Fitting a nanobody to a DUF4304 protein

A surface that mixes exposed tryptophans with acidic and basic side chains poses a double problem: a binder must cover the rings while finding partners for the polar groups it shields from water. The site considered here, on a DUF4304 domain-containing protein from Hyphomicrobiales, is such a surface.

Target: MVRELLASVVPCIRRTGFTGSFPHFRRIGVQSIDLLTFQFDRNGGGFLVEIARCPPDGVVTPWGERIGPNKVKAWDLNPTRRRRVVVRETGRVEDWFRFDQQSPHDLSLMLLGKLDAPDLWDGLGPFGQPNEQHRMLEHFREV

Starting nanobody: EVQLVESGGGLVQAGGSLRLSCVASGIILENRVLAWYRQPPGNERDWVATIKGGTLTYADSVKGRFTVSRDNAKNTLYLQMNSLEPEDTATYYCWDYKNDIWGQGTLVTVSS

Predicted starting complex, target first:
Amino acid sequence: MVRELLASVVPCIRRTGFTGSFPHFRRIGVQSIDLLTFQFDRNGGGFLVEIARCPPDGVVTPWGERIGPNKVKAWDLNPTRRRRVVVRETGRVEDWFRFDQQSPHDLSLMLLGKLDAPDLWDGLGPFGQPNEQHRMLEHFREV
Amino acid sequence: EVQLVESGGGLVQAGGSLRLSCVASGIILENRVLAWYRQPPGNERDWVATIKGGTLTYADSVKGRFTVSRDNAKNTLYLQMNSLEPEDTATYYCWDYKNDIWGQGTLVTVSS
């Protein structure tokens, strides 16, 4: 699955302005930073994407550590301020993108479709529209 | 497999004490940034305390009452809770910052 994400999905998100290294990506803007992290099931066979938004100078942890704009990741925010990008929202592991049940290619297309949802970033903090709104599926290429 | 397992929660009267444990498997807790969080019924998960190297930090609401510690030989994080108050009632979670790993939680109920 990671090999497929690196080949097919990561190039698409980079072309919409995300930077960073797998599994953590950020899109730095004037008003905010958009955060996107691939999270794998500890028991294998599935993944999800966590998204969040923070101020353009990064975050300060509850214990007082500043995490700057080039290092901040979605895991640095409280889980209640993150959004999980999943296949369905039942609260179970079957909600995840299950590459033990579906092909990595089909999951990559499904993920890109969900990442292109026009309201995906709505309500993530006091920030307006996401920094970039290009459709990720436009950049998807057959490998 | 990586796991964090909290234990030591229960029912205690106000003014009482409890010690929570968080046992890790699949990771070594030594030199990690580790934290305790708590979730009161129907509320957000709130930060309680962090251990980072030799530095211990606490939320203002628990300073002087709670102590975080780590036993590297047992691969265990502890939270000693003294002078407990009804507002300390919550499910308590341990957290590994590096991997964003949470335990299942242990319930603490403080009765008046």

All structures and binding effects below are computed predictions, not measurements. Residues are numbered sequentially along each chain, without an antibody scheme. Each step mutates the reference, meaning the best nanobody so far, and is compared with it.

1. Y97S and D100S shorten two CDR3 residues. Y97 lies against target W63 and hydrogen-bonds to K73 and D76. D100 packs and hydrogen-bonds with target W75 and forms a salt bridge with R82, but sits near acidic E50. The pair is predicted to weaken binding and is dropped. No reliable pose emerges; serine may be too short to reach these partners.

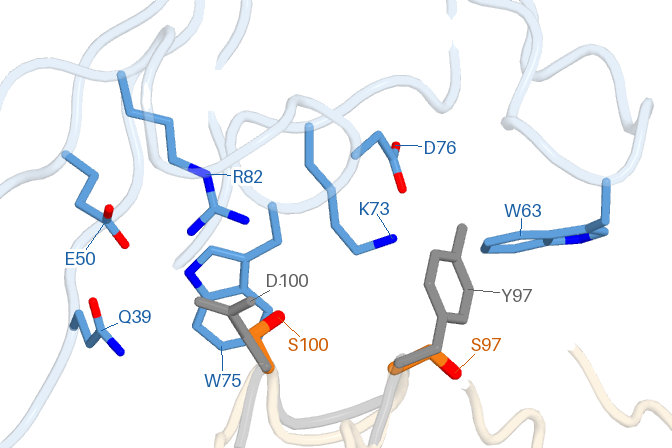
Y97S and D100S overlaid on the reference pose near target W63, W75 and R82, with old side chains gray, new ones orange and target residues blue. Throughout, dashed lines are the polar contacts of just the one model drawn; the text counts only contacts that most of the models share.

2. N99D adds a charge in CDR3, where the asparagine grazes target W75. Predicted affinity after this mutation improves, making it the reference. D99 makes a backbone hydrogen bond with target R42, whose positive charge plausibly favors a nearby acid.

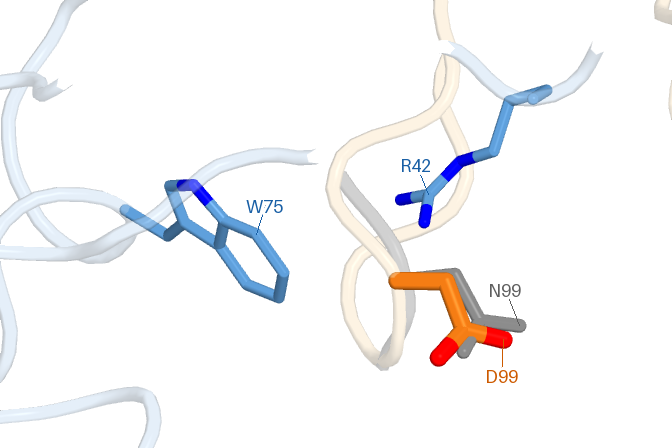
N99D beside target R42 and W75.

3. D99M replaces that partner of target R42 with a flexible, nonpolar residue. Here the prediction is that binding is sharply down, so D99 stays. The variant cannot be placed with confidence, but lost charge attraction is a reasonable explanation.

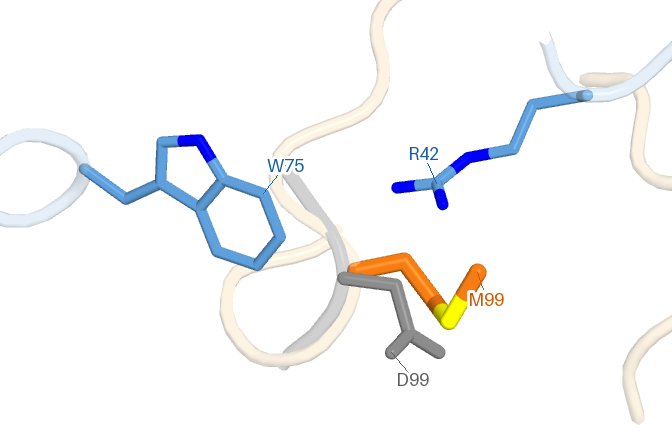
D99M overlaid on the reference pose, with target R42 and W75.

4. T50Y enlarges a CDR2 residue resting on target W63, K98I replaces a CDR3 lysine brushing W75, and D100E lengthens the acid paired with target R82. Their predicted effect is to weaken binding greatly, and none is kept. Tyrosine might crowd W63, though the pose is uncertain and no mutation can be blamed individually.

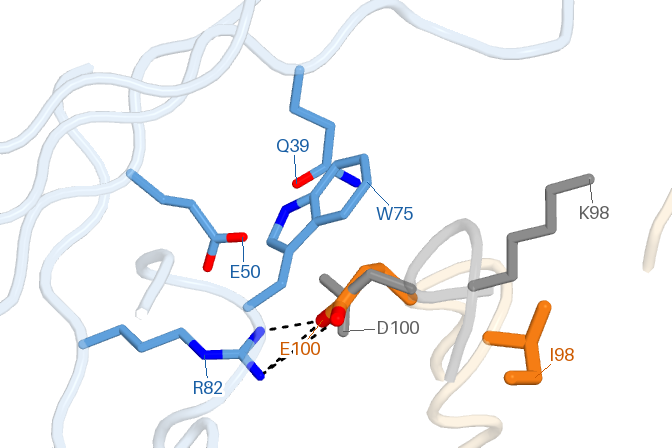
D100E and K98I with target Q39, E50, W75 and R82.

5. T57Y alters another CDR2 contact with target W63, while K98M and D99I put nonpolar groups at positions meeting target W75 and R42. Modelled affinity is much reduced, and the reference stands. No dependable pose results. Losing D99 could suffice, as step 3 suggests.

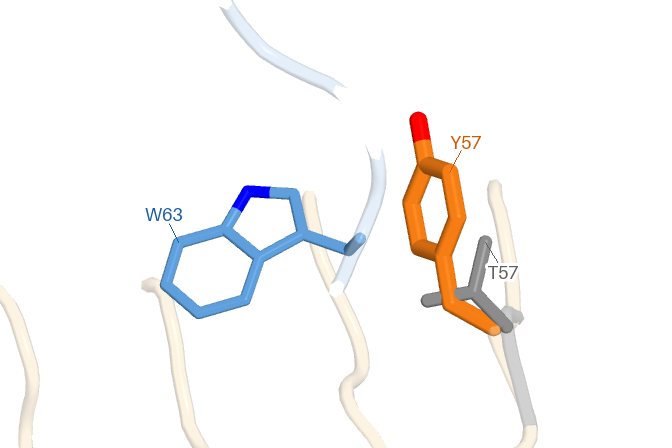
T57Y overlaid on the reference pose beside target W63.

6. T50I removes a hydroxyl next to target W63, and K52R changes the CDR2 lysine that forms a salt bridge with target E65. The computed call is that binding is far down, so both are discarded. With no clear pose, the cause is unresolved, although both replacements add bulk.

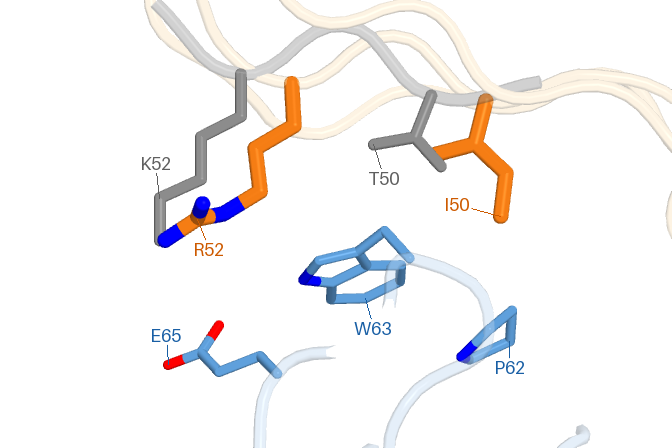
T50I and K52R with target P62, W63 and E65.

7. D100A removes the carboxylate lying among target E50, W75 and R82. What this does to predicted binding is weaken it severely, and D100 remains. The geometry is uncertain, but removing the repulsion from E50 apparently cannot repay the loss of polar bonds.

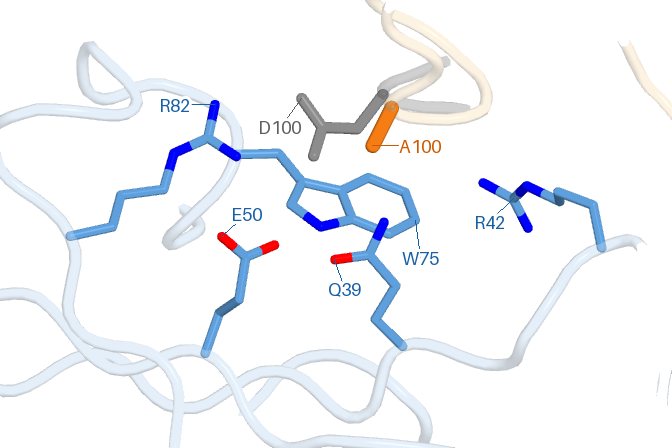
D100A overlaid on the reference pose near target E50, W75 and R82.

8. W95F shrinks an aromatic CDR3 residue that leans on target W63. Expected affinity falls steeply, and the mutation is set aside. The model finds no convincing placement; perhaps the smaller ring supports this particular binding arrangement less well.

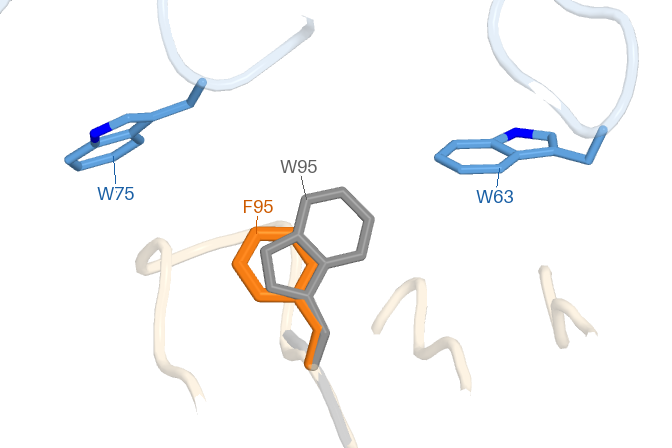
W95F overlaid on the reference pose, with target W63 and W75.

9. D100N turns the acid beside target E50, W75 and R82 into an amide of similar size. The prediction is that binding is up, and this becomes the reference. N100 hydrogen-bonds to target Q39, E50 and R82 and still rests on W75. Elsewhere, binder Y37 gains contact with target P79, while binder R45 loses its backbone bond with N78. In this pose the amide probably helps by donating a hydrogen bond to E50, which a carboxylate cannot do.

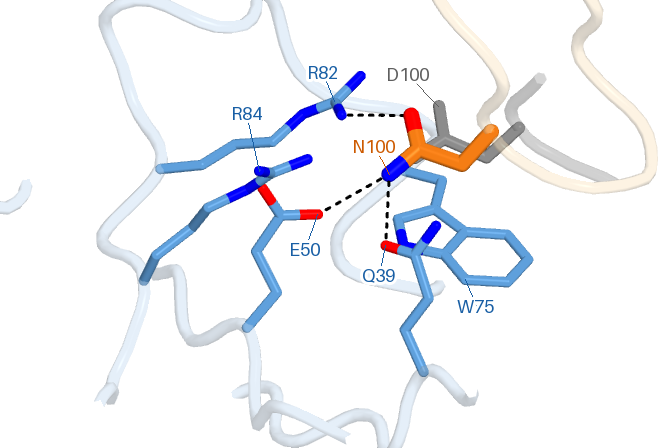
D100N among target Q39, E50, W75, R82 and R84.

10. V33R in CDR1 and T57G in CDR2 change residues touching target W63, and N100Y replaces the amide bonded to Q39, E50 and R82. Together they are predicted to weaken binding greatly and are not retained. No trustworthy pose remains. Disturbed packing around W63 and lost polar bonds are both possible causes.

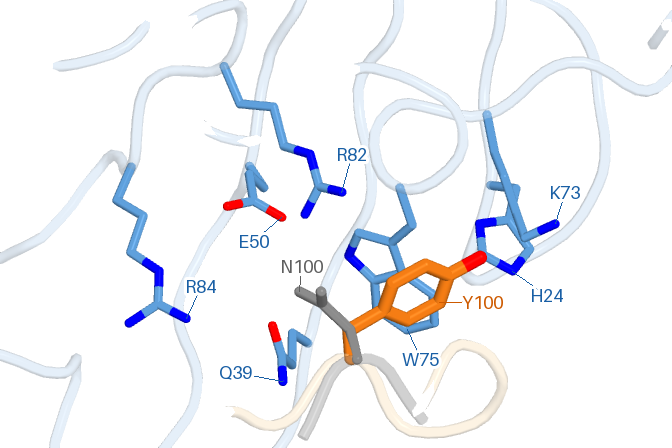
N100Y overlaid on the reference pose near target Q39, E50, W75 and R82.

11. I27Q changes a CDR1 residue just reaching target R42, and Y97S removes the ring and its attached hydroxyl, which engage target W63, K73 and D76. Computed affinity after the pair is much lower, leaving the reference unchanged. Neither new residue holds a steady contact with the target. Y97 has more to lose and is the likelier cause, though it is not tested alone.

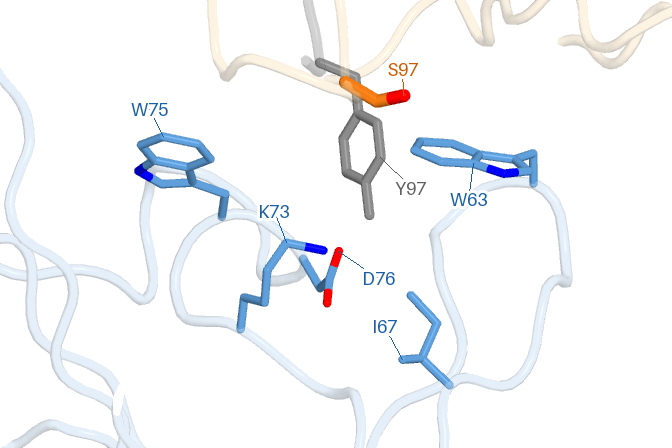
Y97S with target W63, K73, W75 and D76.

12. W95V puts a small branched residue in place of the ring against target W63, and K98D reverses a charge at the edge of W75. The modelled call is that binding is up, and both enter the reference. The nanobody shifts: V95 only grazes target P79, while D98 lies against W75 and makes backbone hydrogen bonds with W75 and R82. Binder E1 reaches target V93, and binder Y37 moves from P79 to hydrogen-bond with N78. Binder E44 stops packing against target T80, and Y97 loses its bond to K73. The gain may come from this overall reseating, which would explain the contrast with W95F.

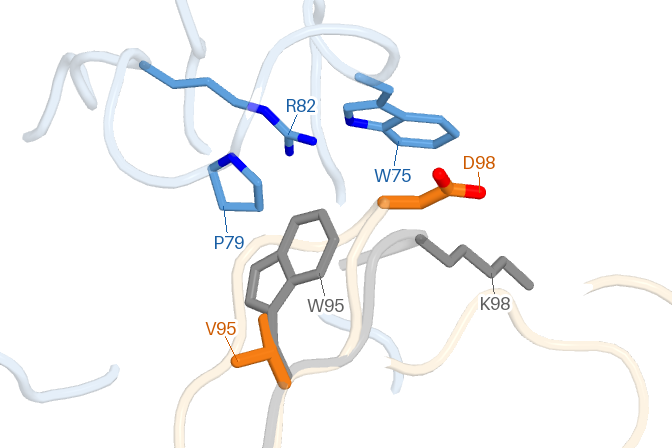
W95V and K98D near target W75, P79 and R82, with the old binder overlaid on the new pose.

13. G26Y adds a ring in CDR1, where glycine lightly touches target R42 and N43. Its predicted effect is to weaken binding, so glycine stays. Y26 does settle against R42, and the contacts therefore leave the loss unexplained.

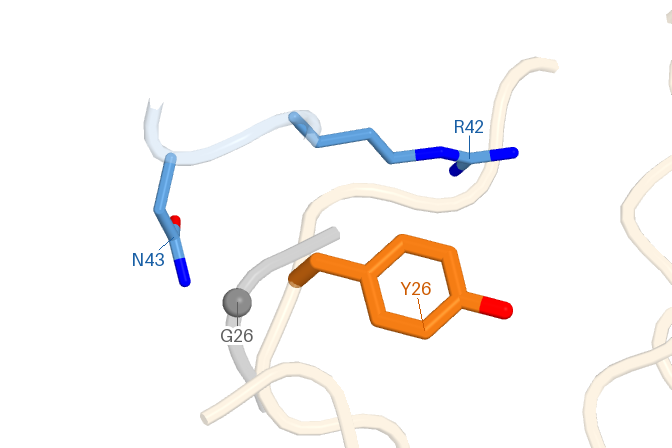
G26Y beside target R42 and N43.

14. G26S changes the same glycine, D98R reverses the charge against target W75, and N100E replaces an amide that now bonds to target E50, touches P79 and has a backbone bond with R84. Predicted affinity improves, and the three mutations define the new reference. S26 brushes N43, R98 retains the W75 packing and the backbone bond with R82, and E100 keeps the P79 and R84 contacts despite lying near E50. The contacts do not readily explain the gain, although R98 may offset the loop's negative charge.

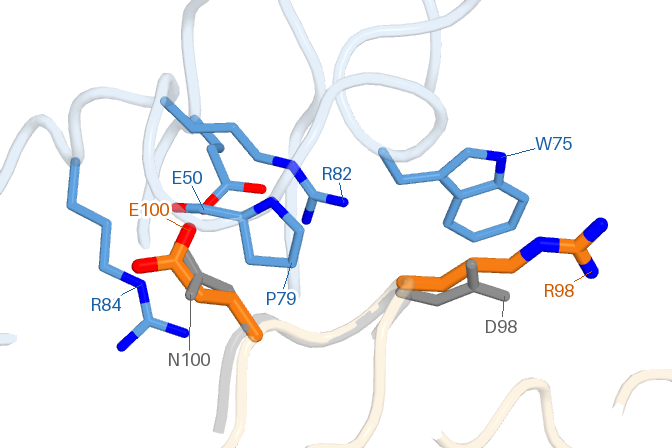
D98R and N100E with target E50, W75, P79, R82 and R84.

15. S26G restores glycine near target N43, G54T changes a CDR2 position with no lasting target contact, and R98D returns an acid to the position meeting target W75 and R82. The prediction is that binding is sharply down, and the reference holds. The pose is unresolved. Since G26 and D98 are tolerated earlier, suspicion falls on T54 or on the acidic run of D98, D99 and E100 near target E50.

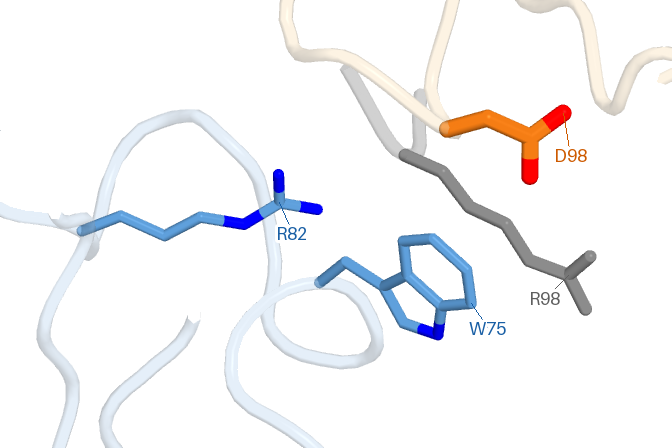
R98D overlaid on the reference pose, with target W75 and R82.

16. R32Q neutralizes a CDR1 charge near target R42, and T57R alters a contact with W63. Y97D replaces a tyrosine now nestled against target P62, W63 and D76 through P79, where it hydrogen-bonds to the backbone. What these do to computed binding is weaken it greatly, and they are dropped. No credible pose is found. Charges at the two packing positions probably outweigh any relief of repulsion from R42.

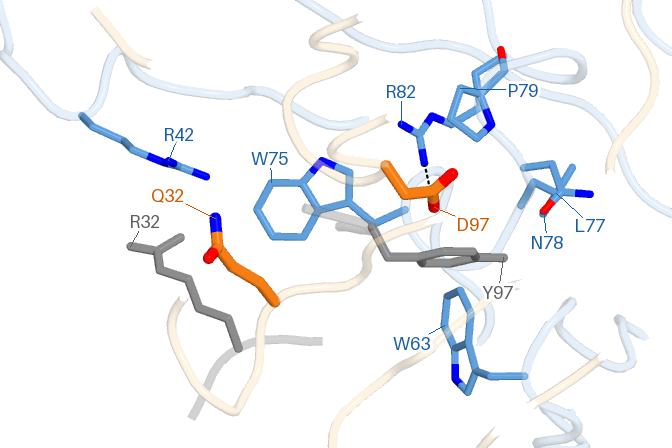
Y97D and R32Q with target R42, W63, L77, N78 and P79.

The best design is that of step 14, which carries G26S, W95V, K98R, N99D and D100E relative to the start. It is predicted to bind far better than the starting nanobody, with a confidently modelled interface.

Final nanobody: EVQLVESGGGLVQAGGSLRLSCVASSIILENRVLAWYRQPPGNERDWVATIKGGTLTYADSVKGRFTVSRDNAKNTLYLQMNSLEPEDTATYYCVDYRDEIWGQGTLVTVSS

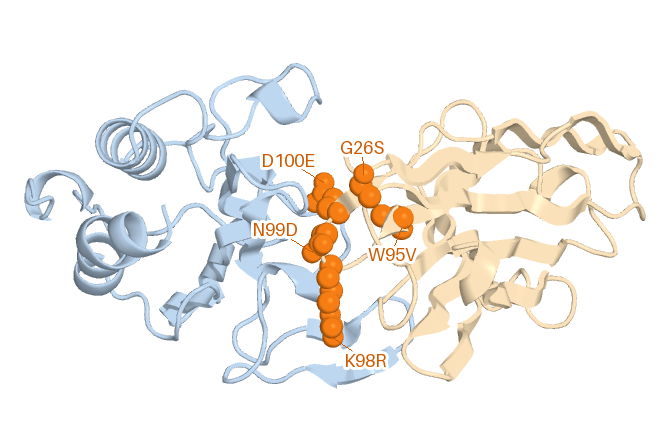
The final complex, with the target pale blue, the binder pale orange and side chains that differ from the start as orange spheres.

The predictions favor a binder that surrounds target W63 with V33, W47, T50, T57 and Y97, the last supplying both a ring for packing and a hydroxyl for bonding. Binder K52 pairs with target E65, while framework Y37 and W102 cover target N78 through T80.

In CDR3, they favor aspartate at 99, which ends in a salt bridge with target R42, and backbone hydrogen bonds linking positions 97 through 100 to target Q39, R82 and R84. Position 100 suits a polar side chain whose identity depends on its neighbors: asparagine in the earlier pose, or glutamate alongside V95 and R98, with that arginine against target W75.

The predictions argue against methionine at 99, alanine at 100, tyrosine at 26 and, in the earlier pose, phenylalanine at 95. Less certainly, because the evidence comes from combined mutations, they also disfavor replacing Y97, adding bulk or charge around target W63, and making positions 98 through 100 all acidic.